Client: A tyrosine sits amid the helical surface my minibinder faces, with hydrophobic neighbors, acidic residues and a loop nearby. The target is a putative Fis-like DNA-binding protein from Gammaproteobacteria.

Its sequence is: MPLATIKSTEHLTLRACVEKTLQDYFAHLDGAHVNDVYNLVLSEVEAPLFASVMQHVQGNQTRASEMLGLNRGTLRKKLKQYNLL

My 93-residue starting design is: SQAERDAREARRLRKTLNRLVRKLNRMEGEGPLPRADAAFARMSPADQELFRRAQRGEPLSLAELKRALKIVARLMFLAALDRTIQAHREAAQ

Predicted starting complex, target first:
Amino acid sequence: MPLATIKSTEHLTLRACVEKTLQDYFAHLDGAHVNDVYNLVLSEVEAPLFASVMQHVQGNQTRASEMLGLNRGTLRKKLKQYNLL
Amino acid sequence: SQAERDAREARRLRKTLNRLVRKLNRMEGEGPLPRADAAFARMSPADQELFRRAQRGEPLSLAELKRALKIVARLMFLAALDRTIQAHREAAQ
């Protein structure tokens, strides 16, 4: 059975998925020191977020920046990071 | 000396790397890991080979150990994500 808070008829929320994944991840690390967990977790959300928005706006960076609430410079840096330019 | 400090760090990192590789191998044996597998497939050939060298227990430099740990940590996180999603699907069936 999965975590006690998830029932077979309930949808897995994004928040719950992140929480459960990290619980399992940290348990398997067994105290090993790792760095860069912030980017590890965020890239799994940011990559599909930027890809989906760019597809929605058909590559229009101005529209994408408006939708994402990011200035153009930040947007372009993120798009380069995820190979979406 | 710096050489002595580097050698101690490399030994510590190698022990950690070996432990994490064993845990990842166990996770792989417990079920399919499509997201971890896809991430591995998207890695550069150099990084793929580095991971395979780590699995085989081949000697690695301090820089290679640090890089291999980043690779394994990412694959373990994605494997944990795969397991979370699979557990949810099984509960829904």

Consultant: That is the target's Tyr25. Binder helix 4 lies across it, while helix 1 meets the target from His28 to Ala32. Every structure and outcome here comes from computational prediction, and none is confirmed by experiment. Swaps are always in the binder, and each step is compared with the incumbent, the best design so far.

Client: The first step is Leu81Ile/His88Met. Leu81 grazes target Cys17 and Thr21, while His88 rests against target His11 and Leu12 and hydrogen-bonds to the Leu12 backbone. What happens?

Consultant: The pair ranks worse, and the binder can no longer be placed reliably. Methionine cannot reproduce histidine's hydrogen bond, which may matter, but either swap could be responsible.

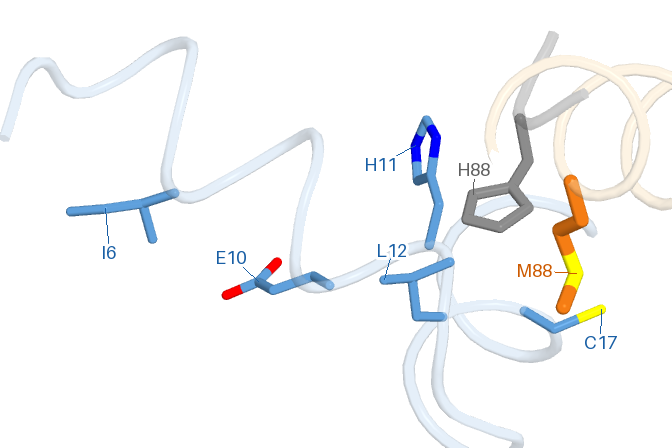
His88Met is shown near target His11 and Leu12, with the old side chain gray, the new one orange and target residues blue. Each close-up shows one of several predicted models, with close polar atoms joined by dashes; the discussion ignores those that don't recur across predictions.

Client: What about Leu78Met/Ala80Val/Leu81Met/Ala91Met? Leu78 touches target Glu44, and Ala80 meets target Thr21, Asp24 and Tyr25. Leu81 has its glancing contacts, and the Ala91 backbone hydrogen-bonds to target Ser8.

Consultant: It ranks about level, so the starting design stays. Met78 keeps Glu44, Val80 also reaches target His28, and Met81 settles against target Cys17 and Thr21. However, the Ser8 bond disappears, as does binder Arg83's salt bridge to Asp24. Gains and losses plausibly cancel.

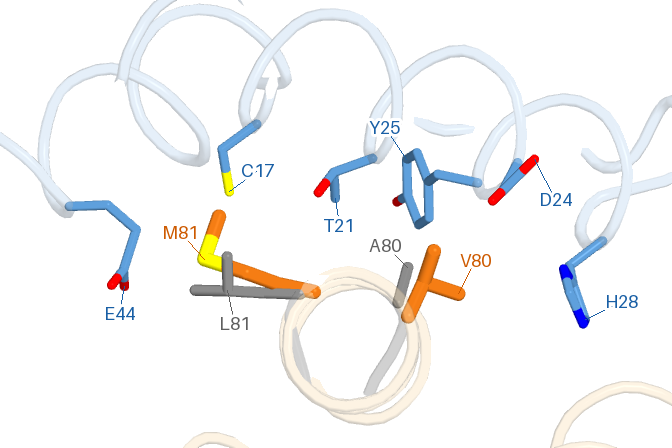
Ala80Val and Leu81Met are shown with target Cys17, Thr21, Asp24, Tyr25 and His28.

Client: Next is Phe77Trp/Ala80Tyr/Thr84Leu/Ala91Phe. Phe77 nestles among target Thr21, Leu22, Tyr25, Leu40 and Val41. Thr84 touches target Cys17 and Lys20 and hydrogen-bonds to Thr21, and both alanines sit as before.

Consultant: This is computed to be highly unfavorable, with no dependable binding arrangement. Every side chain grows, so crowding is a reasonable guess, and leucine also lacks threonine's hydroxyl. No single swap can be blamed.

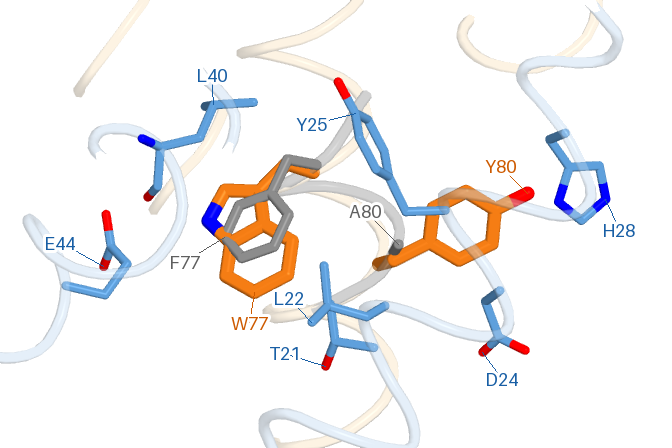
Phe77Trp and Ala80Tyr are shown with target Thr21, Leu22, Asp24, Tyr25 and Leu40.

Client: How does His88Val fare alone, replacing the histidine beside target His11 and Leu12?

Consultant: The modelled interaction gets weaker, and the binder's position becomes uncertain. Both designs with a nonpolar residue here fall behind, suggesting that histidine's flat shape or its bond to the target backbone offers something hydrophobicity cannot.

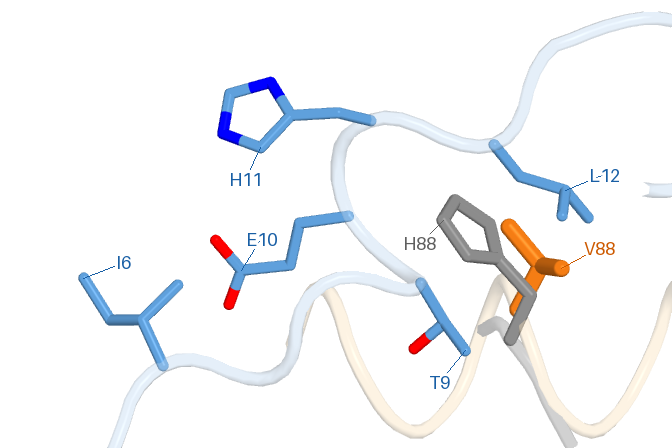
His88Val is shown with target Ile6, Glu10, His11 and Leu12.

Client: And Lys70Gln/Ala73Leu/Phe77Val/Leu81Phe? Lys70 just reaches target Asn35, and Ala73 skims target Tyr25, Val34 and Leu40. Phe77 occupies its hydrophobic patch, and Leu81 grazes target Cys17 and Thr21.

Consultant: That ranks far worse, and no trustworthy complex emerges. Shrinking position 77 could leave a gap, while enlarging 73 and 81 could hold the helices apart. This step cannot separate those effects.

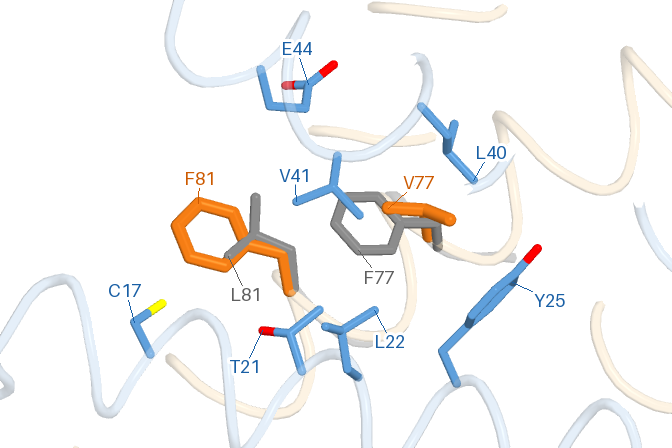
Phe77Val and Leu81Phe are laid onto the earlier design's pose, with target Cys17, Thr21, Tyr25 and Leu40.

Client: What does Phe77Val do by itself, in that patch around target Leu22, Tyr25 and Leu40?

Consultant: The modelled interaction gets much weaker, again without a clear placement. Valine is hydrophobic but short, and probably cannot span the surface the phenyl ring covers. This swap alone is enough for a large loss, though that doesn't show its earlier companions are harmless.

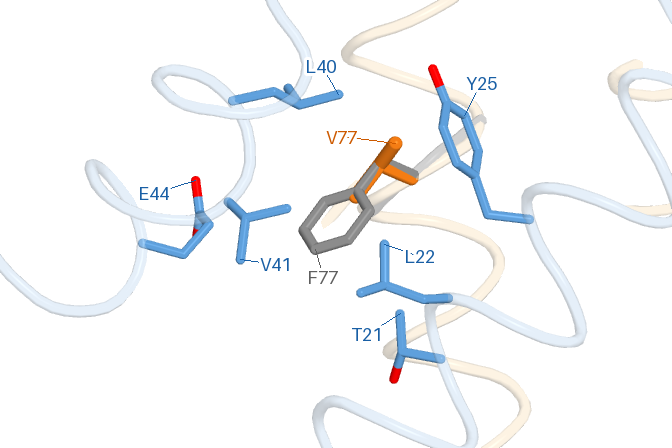
Phe77Val is laid onto the earlier design's pose, with target Thr21, Leu22, Tyr25, Leu40 and Val41.

Client: On helix 1, Leu20 lies against target Leu29 and Ala32. How does Leu20His compare?

Consultant: It ranks far worse, leaving the docking unresolved. Those target side chains are nonpolar, so the likely cost is burying a polar ring where leucine fits. The starting design remains the incumbent.

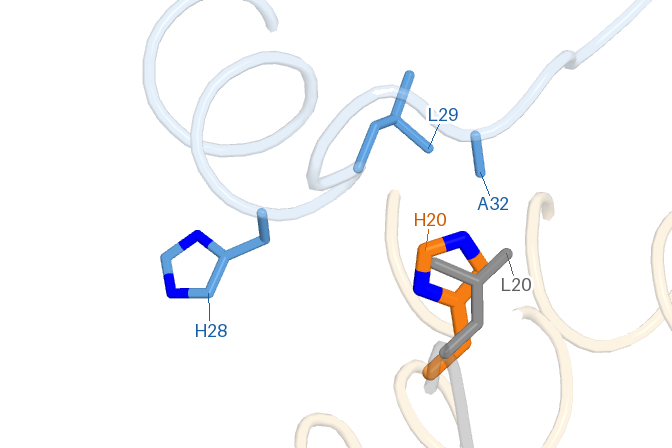
Leu20His is shown with target His28, Leu29 and Ala32.

Client: Consider Ala80Lys/Leu81Glu/Ala87Gly/Ala91Val. Ala80 faces target Thr21, Asp24 and Tyr25, Leu81 skims target Cys17 and Thr21, Ala87 has no lasting partner, and Ala91 bonds to target Ser8.

Consultant: The combination is computed to be strongly unfavorable, and its geometry is too uncertain to read contacts from. Long charged side chains may fit poorly where the helices meet, even with Asp24 near the lysine. Glycine also tends to destabilize helices, so several causes are possible.

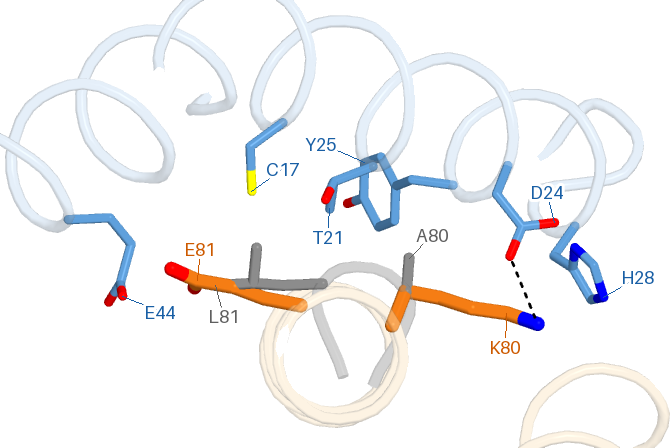
Ala80Lys and Leu81Glu are shown with target Cys17, Thr21, Asp24 and Tyr25.

Client: What about Thr16Ser/Ala73His? Thr16 touches target Ala32, and Ala73 only brushes target Tyr25, Val34 and Leu40.

Consultant: It ranks better and becomes the incumbent. His73 hydrogen-bonds to Tyr25 and the backbone of target His33, while resting against Val34 and Leu40. Ser16 keeps Ala32 and also bonds to the His33 backbone. Binder Leu13 gains contact with His33, although binder Lys23 leaves target His28. Histidine seems to fill spare room while meeting polar partners, but the credit belongs to the pair.

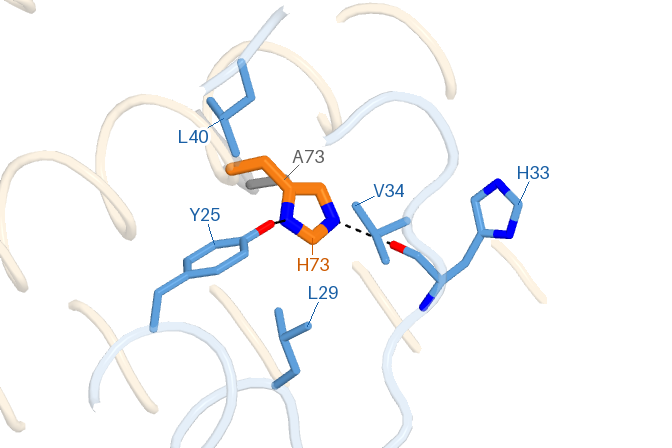
Ala73His is shown with target Tyr25, His33, Val34 and Leu40.

Client: Arg83 forms a salt bridge with target Asp24. What comes of Arg83Lys?

Consultant: The modelled interaction gets weaker, so arginine stays. Lysine keeps the charge but scarcely reaches Asp24. Arginine's greater length and broad guanidinium group probably suit the distance to that carboxylate.

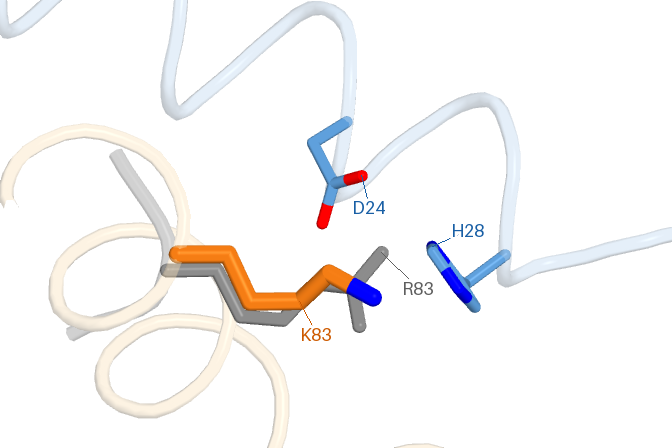
Arg83Lys is shown with target Asp24 and His28.

Client: The next step is Leu33Lys, in a binder loop where leucine has no regular contact with the target.

Consultant: This is computed to be favorable and is carried forward. Lys33 finds no partner either, but contacts shift elsewhere. Binder Lys23 and Met76 meet target Leu29, and binder Glu30 hydrogen-bonds to target His28. Meanwhile, binder Leu13 leaves target His33, and Ser16 loses its backbone bond there and its contact with target Ala32. The binder loop may settle differently, but no direct contact explains the gain.

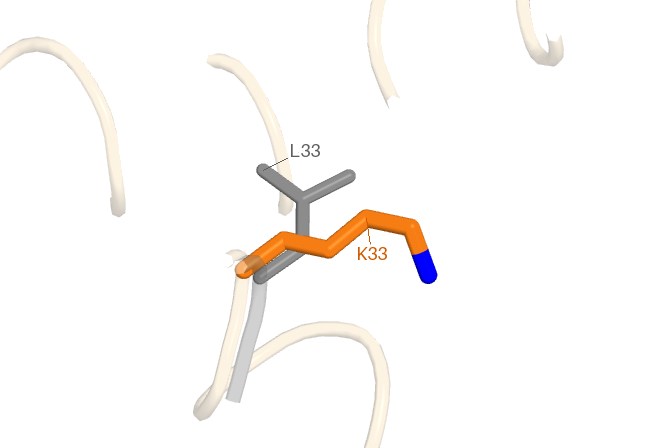
Leu33Lys is shown, with no target residue close enough to draw.

Client: And Leu13Ser, on helix 1? In this incumbent, Leu13 has no persistent target contact.

Consultant: That ranks better too, and joins the incumbent. Serine also makes no lasting contact, so the interface offers no explanation.

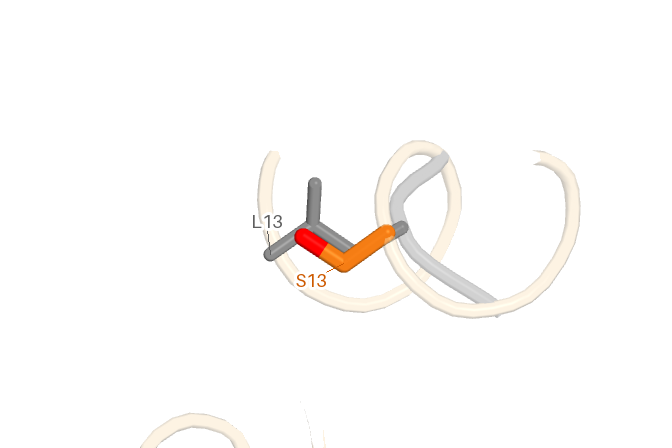
Leu13Ser is shown, with no target residue within drawing range.

Client: What of Leu60Met, at another binder loop position with no consistent partner on the target?

Consultant: The ranking is essentially unchanged, and the swap is not kept. Methionine doesn't engage the target either. Binder Glu30 comes to rest against target His28, without evident benefit.

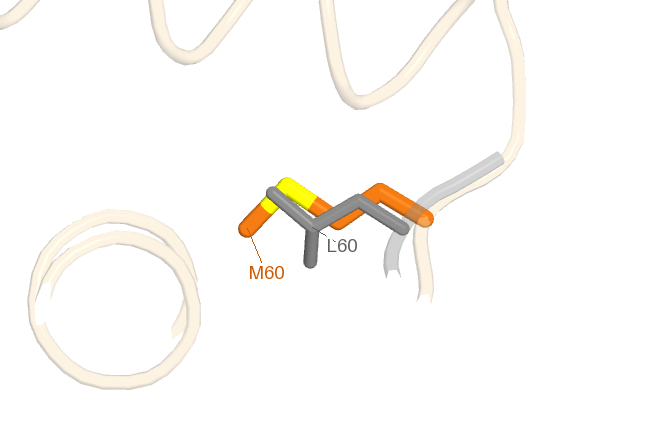
Leu60Met is shown, with no target residue near enough to appear.

Client: Then there is Lys23His/Arg74Leu/Ala80Ile/Leu81Val. Lys23 now touches target Leu29 and forms a salt bridge with target Asp30, while Arg74 pairs with target Glu44. Ala80 and Leu81 sit as before around target Thr21.

Consultant: It ranks far worse, with no credible docked arrangement. The swaps remove the positive partners of those acids and put a branched side chain in alanine's snug place. Either change could contribute, but neither is isolated.

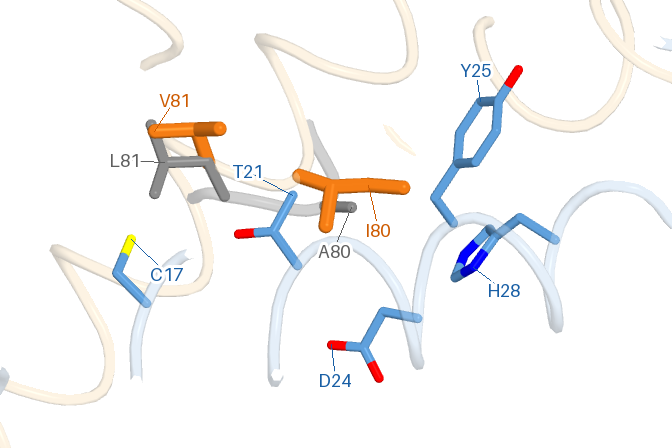
Ala80Ile and Leu81Val are shown with target Cys17, Thr21, Asp24 and Tyr25.

Client: In the incumbent, Arg19 hydrogen-bonds to the backbone of target Asp30 and lies against target Ala32. How does Arg19Lys do?

Consultant: It is computed to be roughly neutral, so the incumbent stands. Lysine loses the bond and only grazes Ala32, suggesting that this hydrogen bond contributes little overall.

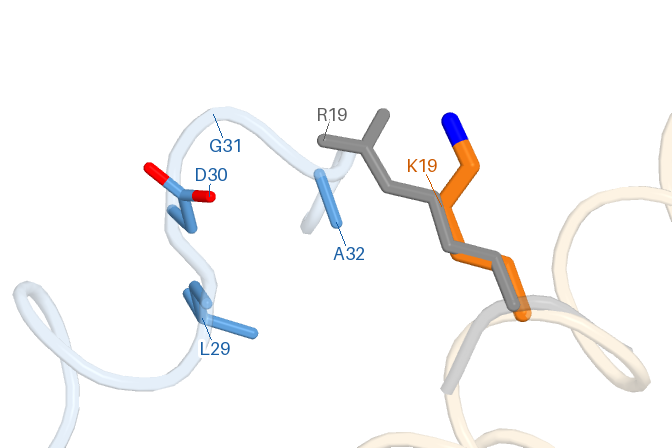
Arg19Lys is shown with target Leu29, Asp30, Gly31 and Ala32.

Client: What about Arg5Glu/Arg19Ile/Met27Arg/Leu60Met? Arg19 has those same contacts, Met27 touches target His28, and neither Arg5 nor Leu60 engages the target.

Consultant: The modelled interaction gets stronger, and the whole set is kept. Ile19 lies against target Asp30 and Ala32, while Glu5, Arg27 and Met60 have no stable target partners. Binder Arg12 now meets target His33, and Ser16 regains Ala32 and its bond to the His33 backbone. Binder Lys23 and Met76 leave target Leu29, and binder Glu30 loses its bond to His28. A closer fit along the target loop may be responsible. Leu60Met is neutral alone, and the other swaps cannot be told apart.

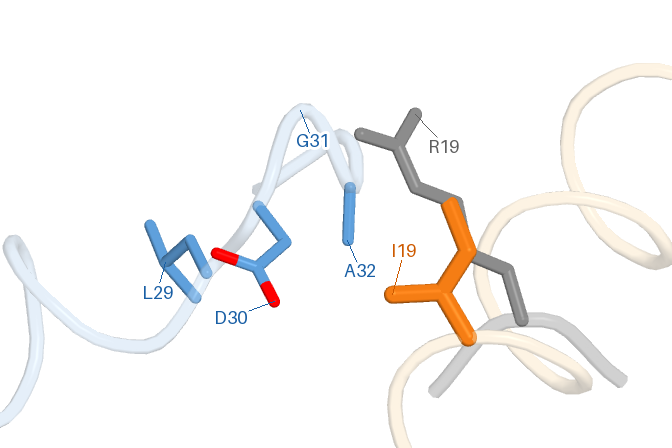
Arg19Ile is shown with target Leu29, Asp30, Gly31 and Ala32.

Client: And Arg74Gly, where arginine makes the salt bridge to target Glu44?

Consultant: It ranks worse, so arginine is retained. Glycine loses the bridge and has only a faint contact with target Leu40. The missing charge pair is a likely cause, perhaps alongside a less stable helix.

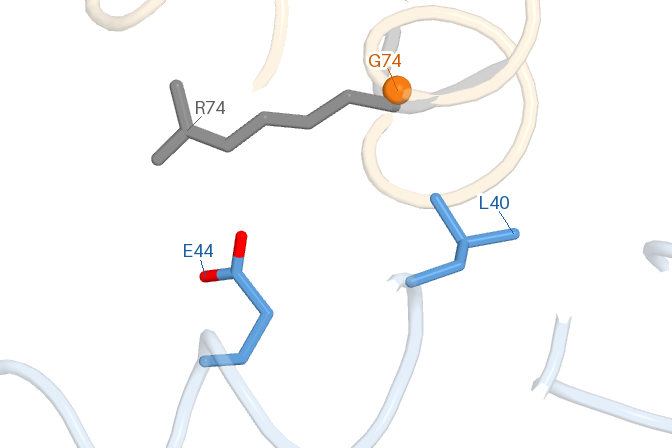
Arg74Gly is shown with target Leu40 and Glu44.

Client: Which design comes out best overall?

Consultant: The one carrying Arg5Glu/Leu13Ser/Thr16Ser/Arg19Ile/Met27Arg/Leu33Lys/Leu60Met/Ala73His. It ranks far better than the start, and its interface is predicted with confidence.

Its sequence is: SQAEEDAREARRSRKSLNILVRKLNRREGEGPKPRADAAFARMSPADQELFRRAQRGEPMSLAELKRALKIVHRLMFLAALDRTIQAHREAAQ

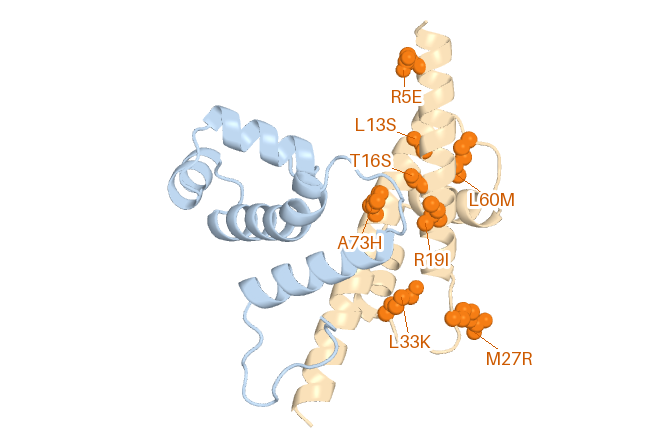
The whole final complex is shown with the target pale blue, the binder pale orange and side chains that differ from the start as orange spheres.

Client: So what does this target want from a binder?

Consultant: The predictions favor a hydrophobic center, with binder Phe77 spanning the patch around target Leu22, Tyr25 and Leu40, and binder Leu20 against target Leu29 and Ala32. Around it, they favor polar side chains that reach their partners: Arg74 for target Glu44, Arg83 for target Asp24, and His88 beside target Leu12. Binder His73 and Ser16 are favored together, bonding to the target's loop backbone, with His73 also engaging Tyr25. A small residue at binder position 80, threonine at 84 and isoleucine at 19 fit too, though that evidence comes only from combined swaps. Away from the contacts, binder Ser13 and Lys33 are preferred to leucine for unclear reasons.

In the binder, the predictions argue against shrinking Phe77 to valine, putting a polar ring at 20, shortening either bridging arginine, or making 88 nonpolar. More tentatively, they argue against anything larger than valine at 80.